Mutating a minibinder against an HTH luxR-type domain-containing protein

The target is the HTH luxR-type domain-containing protein from Caedibacter sp. 37-49.

Target sequence: MAINYNFHLTKREFECLSWLSEGMTAKEIAIKMNISHRTVEQYVKSIKEKTNFYRRSQLVTFFKKEEESINSLHNINDVRL

Starting binder sequence: SDLAAEVIERFKGMSRRELAAAADEMDSAFEREMAAASSPEERQKISYEAFIVYRIIFRLERALERQQQ

Nothing here has been measured; every structure and every outcome is a computed prediction.

Once phenylalanine in place of Tyr54 and serine in place of Arg55 are in the binder's sequence, predicted affinity is much higher. The ring at 54 still lies against target Thr10, Lys11 and Phe14, now without a hydroxyl that may be costly to bury. Ser55 stays beside target Phe14 and replaces the arginine's salt bridge to target Glu67 with a hydrogen bond, while binder Arg59 gains a hydrogen bond to target Asn71. Either mutation could be responsible, and both are carried forward.

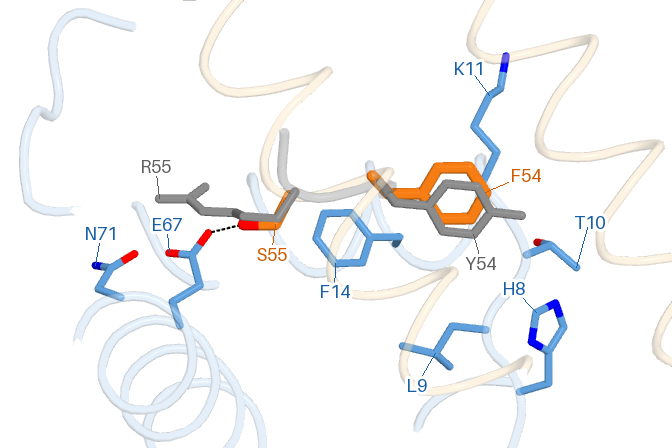
Phenylalanine in place of Tyr54 and serine in place of Arg55 near target Lys11, Phe14 and Glu67, with old side chains gray, new ones orange and target residues blue. In every panel, a dashed line is a polar contact in that particular model; the text follows the consensus of the predictions, so the two can differ.

Against the target, the candidate with leucine in place of Ser1 and lysine in place of Arg59 is predicted to perform worse than the best design so far. Position 1 has no lasting contact either way. Lys59 trades the hydrogen bond to target Asn71 for contact with target Val79 and a salt bridge to target Glu67, and binder Ser55 loses its bond to that glutamate. The lysine may be competing with the serine for one carboxylate.

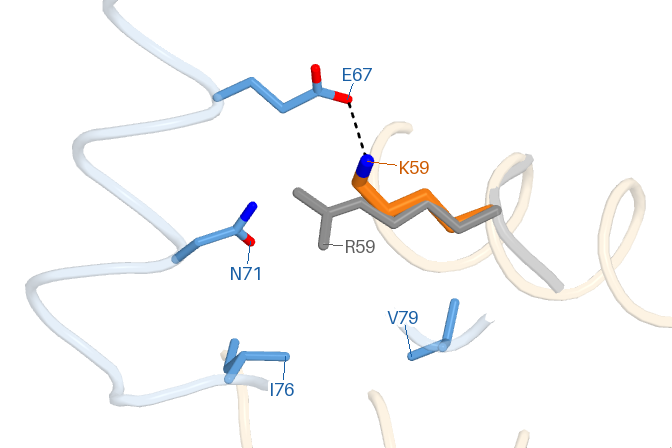
Lysine in place of Arg59, with target Glu67, Asn71 and Val79.

The bottom line on isoleucine in place of Ala23 with glycine in place of Arg59 is much poorer predicted binding. Ile23 touches target Lys11 as the alanine does, but Gly59 has no side chain to offer target Asn71, and binder Tyr48 loses its hydrogen bond to target His74. Glycine also tends to loosen a helix, which could matter because this one, the third, supplies most of the interface.

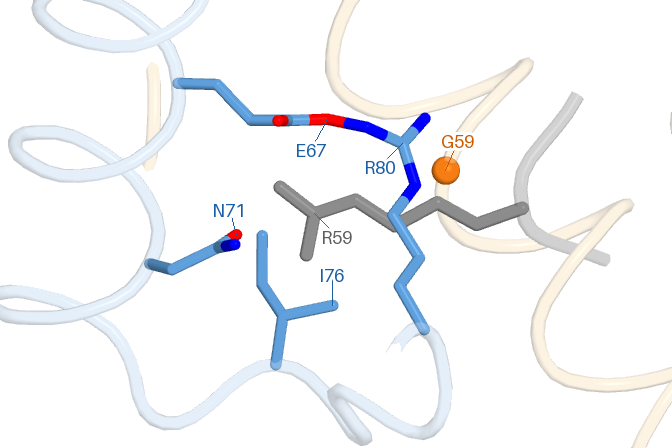
Glycine in place of Arg59, with target Glu67, Asn71 and Ile76.

For histidine in place of Ala50 and leucine in place of Phe54, modelled binding deteriorates sharply relative to the best design so far. Beforehand, Ala50 only grazes target His8, while Phe54 covers target Thr10, Lys11 and Phe14. The candidate cannot be placed reliably on the target, so crowding at 50 and loss of the flat ring at 54 are only possible explanations.

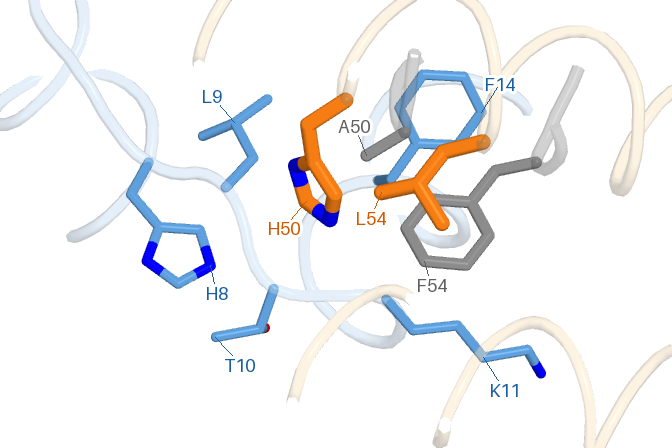
Leucine in place of Phe54 and histidine in place of Ala50, with target His8, Lys11 and Phe14.

Carrying threonine in place of both Met34 and Arg62, the binder is expected to attach far less firmly. The mutations remove a methionine that rests on target His8 and an arginine that lies against target Trp19 and pairs with target Glu22. No dependable arrangement of the complex emerges. Threonine is short, uncharged and a poor helix former, so it plausibly serves neither role.

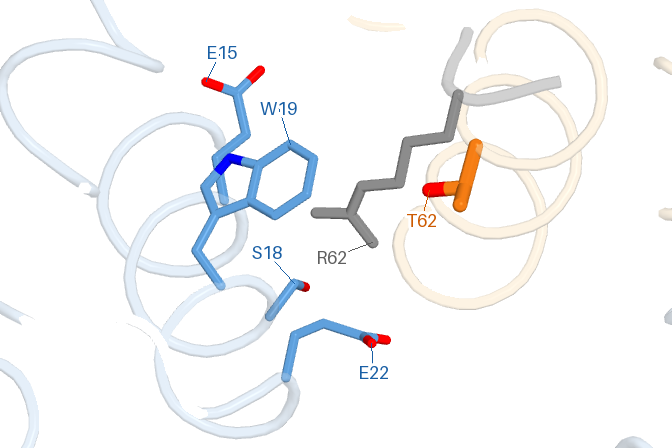
Threonine in place of Arg62, with target Trp19 and Glu22.

With phenylalanine in place of Ala23 and glutamine in place of Leu60, the complex is predicted to hold together much less tightly than that of the best design so far. The original residues meet target Lys11 and Leu81, respectively, and the new contacts are too uncertain to describe. A large ring may not fit at 23, or a polar amide at 60 may weaken hydrophobic packing.

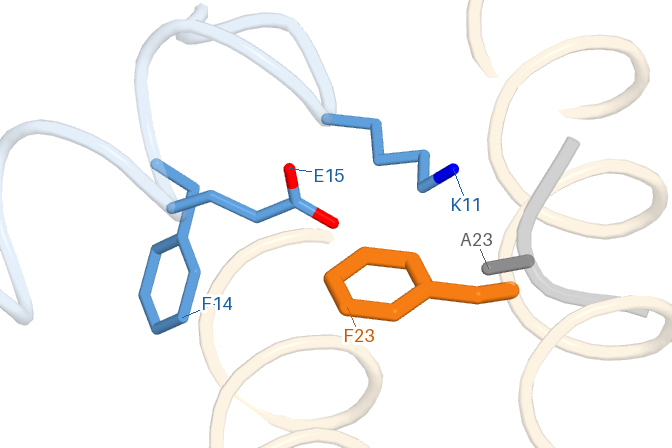
Phenylalanine in place of Ala23, with target Lys11, Phe14 and Glu15.

Once aspartate in place of Met34 and leucine in place of Phe54 are introduced, computed affinity is much lower. Again the model settles on no trustworthy placement. A short, charged side chain seems a poor substitute for methionine against target His8, and leucine offers less surface than phenylalanine to target Thr10, Lys11 and Phe14, but the two effects cannot be separated.

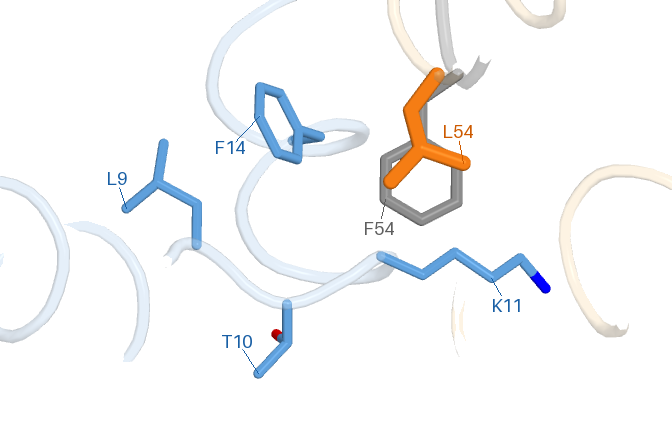
Leucine in place of Phe54, with target Thr10, Lys11 and Phe14.

The form with glutamine in place of Glu31 and leucine in place of Phe54 performs far worse against the target in the prediction. Position 31 is marginal to the interface before and after. Leu54 keeps target Phe14 but lets go of target Thr10 and Lys11, and binder Tyr48 loses its bond to target His74. All three candidates with Leu54 fare badly, which suggests that the aromatic ring is needed to span this patch, although each has a second mutation.

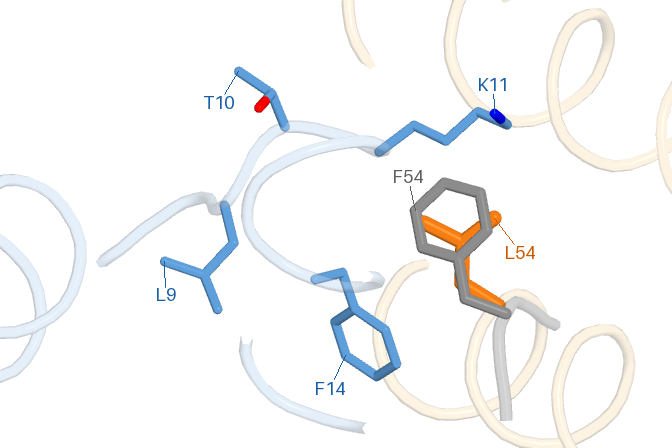
Leucine in place of Phe54, beside target Leu9, Thr10, Lys11 and Phe14.

For arginine in place of Ala23 and lysine in place of Met34, the upshot is much poorer predicted binding. Ala23 sits against target Lys11, so an arginine there could bring two positive charges together, while Lys34 puts a charge where methionine meets target His8. Both readings rest on the old contacts, since the candidate has no reliable bound structure.

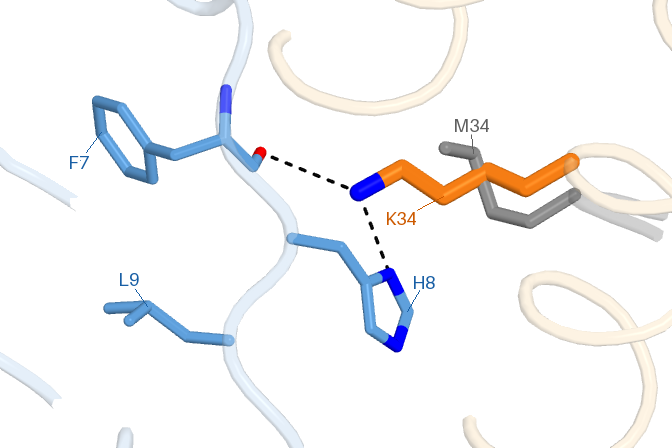
Lysine in place of Met34, with target Phe7, His8 and Leu9.

With glycine in place of Ala23 and arginine in place of Gln44, modelled binding stays about level with the best design so far. Gly23 nearly loses touch with target Lys11, whereas Arg44 extends the glutamine's contact with target Tyr5 to the neighboring Asn4 and Asn6. The changes may cancel, or both may matter little. Neither mutation is kept.

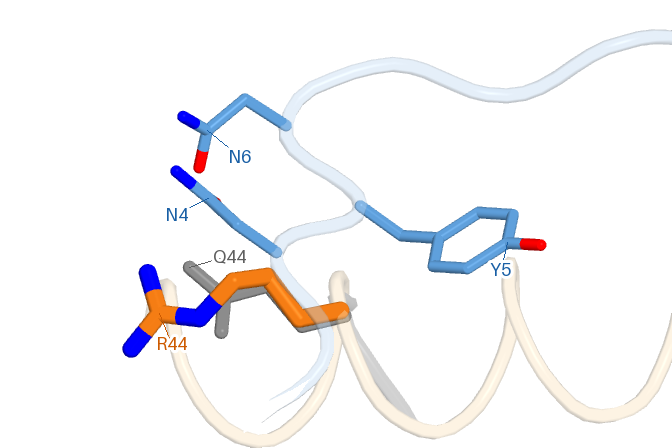
Arginine in place of Gln44, with target Asn4, Tyr5 and Asn6.

Carrying lysine in place of Arg43 and threonine in place of Ser55, the binder is predicted to attach less firmly. Either residue at 43 merely brushes target Tyr5, so position 55 is the likelier cause. Thr55 lacks the serine's hydrogen bond to target Glu67 and only skims target Phe14, Ile70 and Ile76. Its extra methyl may turn the hydroxyl away from the glutamate.

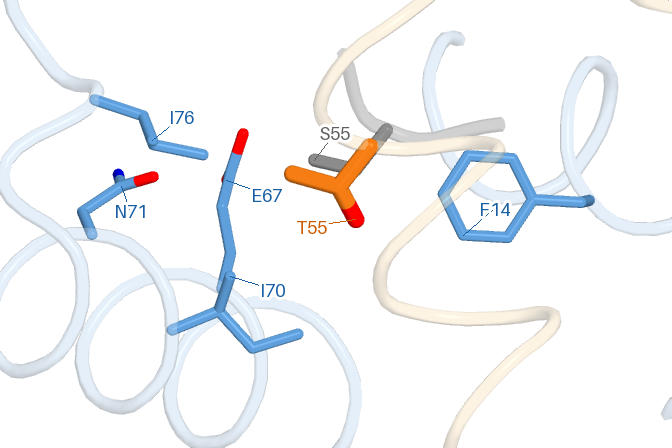
Threonine in place of Ser55, with target Phe14, Glu67 and Ile70.

The complex formed with leucine in place of Phe30 and arginine in place of Tyr48 is modelled as much less tight than that of the best design so far. Position 30 gives up a faint contact with target His8. Arg48 still reaches target Tyr5 but lacks the hydrogen bond to target His74, and binder Ser55 loses its bond to target Glu67. Those losses could explain the drop, as could poorer packing within the binder around Leu30.

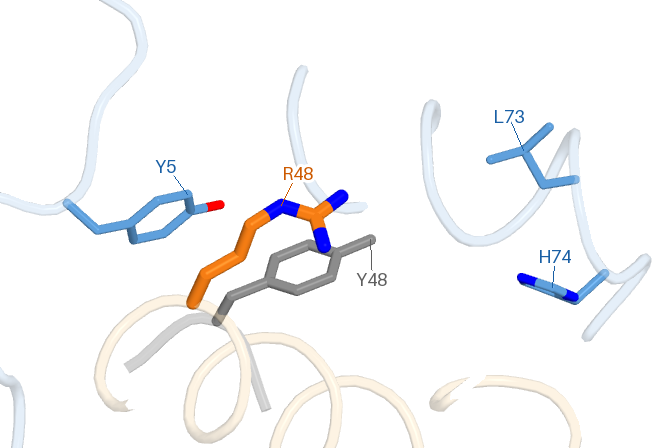
Arginine in place of Tyr48, with target Tyr5, Leu73 and His74.

Once the binder has leucine in place of Asp27 and tyrosine in place of Glu31, expected affinity is much lower. Leu27 touches target Lys11 and Phe14 but cannot reproduce the aspartate's hydrogen bond to the backbone of that lysine. Tyr31 engages target His8, which the glutamate hardly reaches, and bonds to the backbone of target Leu9. The binder also shifts on the target, so the new contacts may come at the expense of a better overall fit.

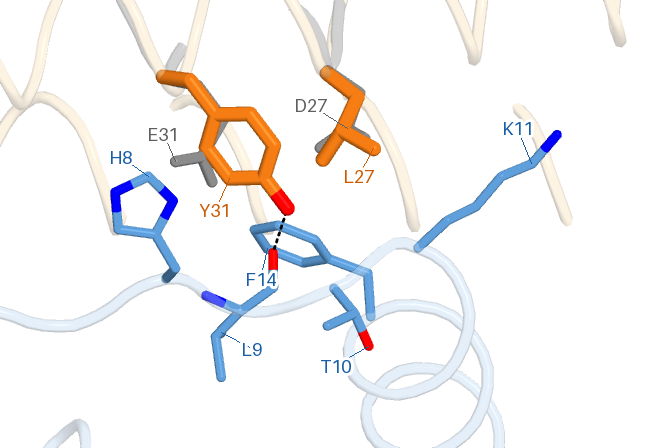
Leucine in place of Asp27 and tyrosine in place of Glu31 near target His8, Leu9, Lys11 and Phe14, with the old binder laid onto the new pose.

Against the target, the candidate with valine in place of Ile52 and methionine in place of Glu61 is predicted to perform better than the best design so far. Val52 keeps target Ile70 and releases target His74, as do binder Ala4 and Tyr48. Meanwhile binder Ile56 gains target Ile70, binder Phe58 gains target Lys11, and binder Arg59 bonds to target Asn77. Position 61 has no persistent contact before or after. The smaller valine may let the helix settle differently, or removing a negative charge may help, since Glu61 lies near target Glu15 in the starting design. Both mutations are carried forward.

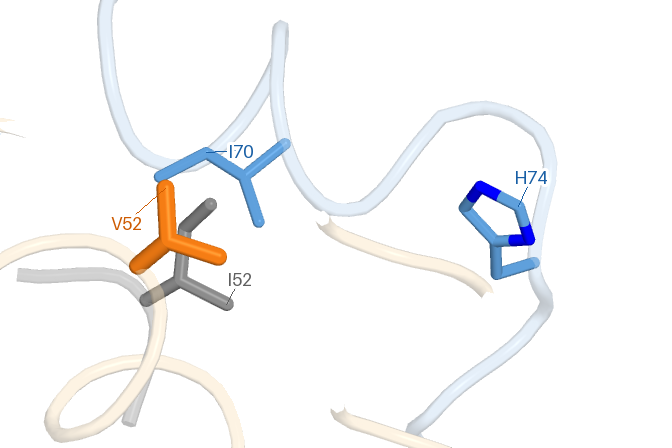
Valine in place of Ile52, with target Ile70 and His74.

The bottom line on alanine in place of both Glu6 and Gln67 is that predicted binding is essentially unaffected. Position 6 makes no steady contact in either form. Ala67 loses the glutamine's contact with target Val79 and just grazes target Leu81, suggesting that this end of the helix contributes little. The mutations are not retained.

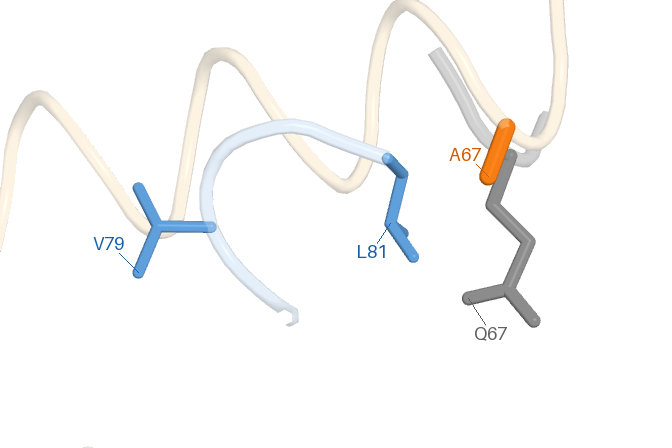
Alanine in place of Gln67, with target Val79 and Leu81.

For glutamine in place of Ala20 and glycine in place of Ala23, computed binding remains about that of the best design so far, which stands. Gln20 comes just within reach of target Lys11, while Gly23 largely withdraws from it. Glycine at 23 is now tolerated twice, whereas candidates with isoleucine, phenylalanine or arginine there all fall well behind. That fits a preference for a small residue, though their partner mutations could be to blame.

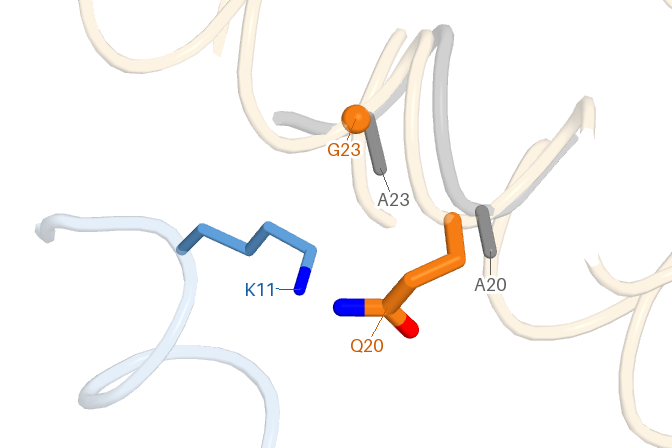
Glycine in place of Ala23 and glutamine in place of Ala20, with target Lys11.

Carrying glutamate in place of Phe54 and leucine in place of Gln67, the binder is expected to hold on far less firmly. Glu54 keeps target Phe14 and bonds to target His8, but loses target Lys11, and binder Met34 and Ser47 no longer lie against that histidine. Leu67 moves from target Val79 to Leu81. Since position 67 tolerates alanine, the likelier cost is a carboxylate partly buried where a nonpolar ring fits.

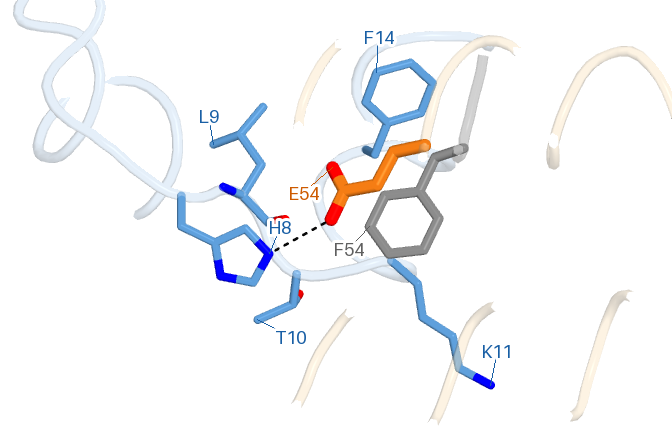
Glutamate in place of Phe54, with target His8, Lys11 and Phe14.

With isoleucine in place of Gln44 and serine in place of Gln67, the complex is predicted to be about as tight as that of the best design so far. Ile44 retains target Tyr5 but not Asn4, Ser67 leaves target Val79, and binder Arg59 loses its bond to target Asn77. These contacts appear dispensable, in line with the earlier changes at 44 and 67. Neither mutation is kept.

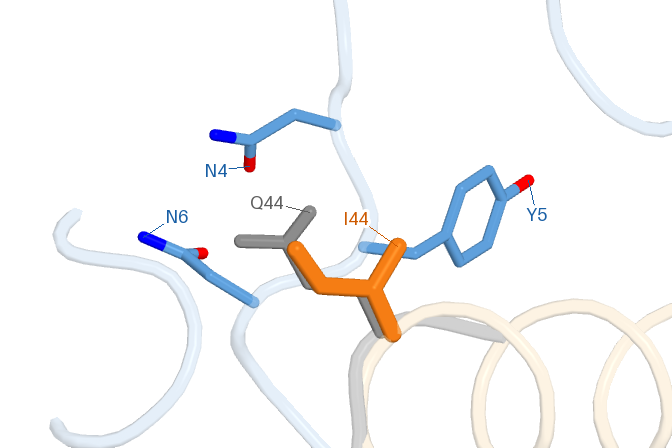
Isoleucine in place of Gln44, with target Asn4, Tyr5 and Asn6.

Once glutamate in place of Tyr48 and tyrosine in place of Phe54 are in the sequence, predicted affinity is much lower. Glu48 abandons target Tyr5, as does binder Phe51. Tyr54 meets target Lys11 and Phe14 just as phenylalanine does, but binder Ser55 slips off target Phe14 and binder Ile56 off target Ile70. The missing ring at 48 and the restored hydroxyl at 54 may both contribute, the latter consistent with the first candidate.

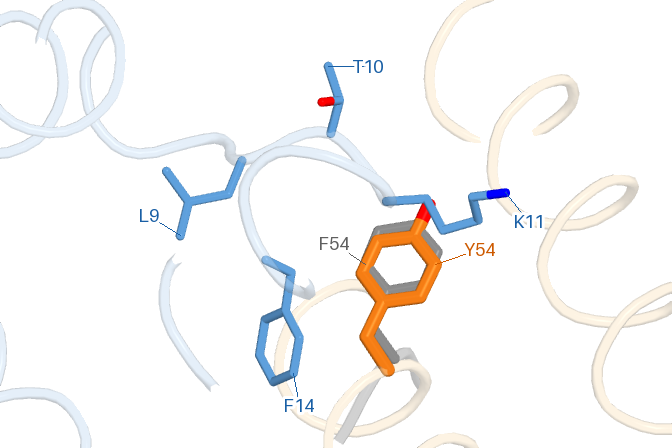
Tyrosine in place of Phe54, with target Thr10, Lys11 and Phe14.

The best design overall therefore has valine in place of Ile52, phenylalanine in place of Tyr54, serine in place of Arg55 and methionine in place of Glu61. It is predicted to bind far better than the starting design, and its interface is modelled with confidence.

Final binder sequence: SDLAAEVIERFKGMSRRELAAAADEMDSAFEREMAAASSPEERQKISYEAFVVFSIIFRLMRALERQQQ

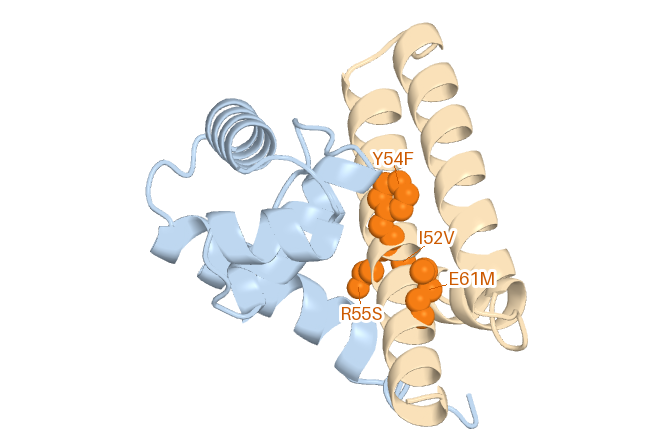
The whole final complex, with the target pale blue, the binder pale orange and the side chains that differ from the start as orange spheres.

The predictions favor a binder whose third helix surrounds target Phe14 with nonpolar rings, here Phe51, Phe54 and Phe58. At binder position 54, phenylalanine looks preferable to tyrosine, leucine or glutamate; the case for 51 and 58 rests on contacts alone. Beside this core they favor Tyr48 against target Tyr5, and aliphatic Val52 and Ile56 against target Ile70. The binder's favored polar anchors are Ser55 for target Glu67, Arg59 for target Glu67 and Asn71, Arg62 for target Trp19 and Glu22, and Asp27 for the backbone of target Lys11.

Elsewhere on the binder, the predictions lean toward a small residue at 23, methionine at 34 beside target His8, and an uncharged residue at 61, while 44 and 67 accept varied side chains. They disfavor a charge at 34, 48 or 54, bulk at 23, and even conservative replacements for the anchors, such as threonine at 55 or lysine at 59. Because every candidate carries two mutations, each of these preferences remains an inference.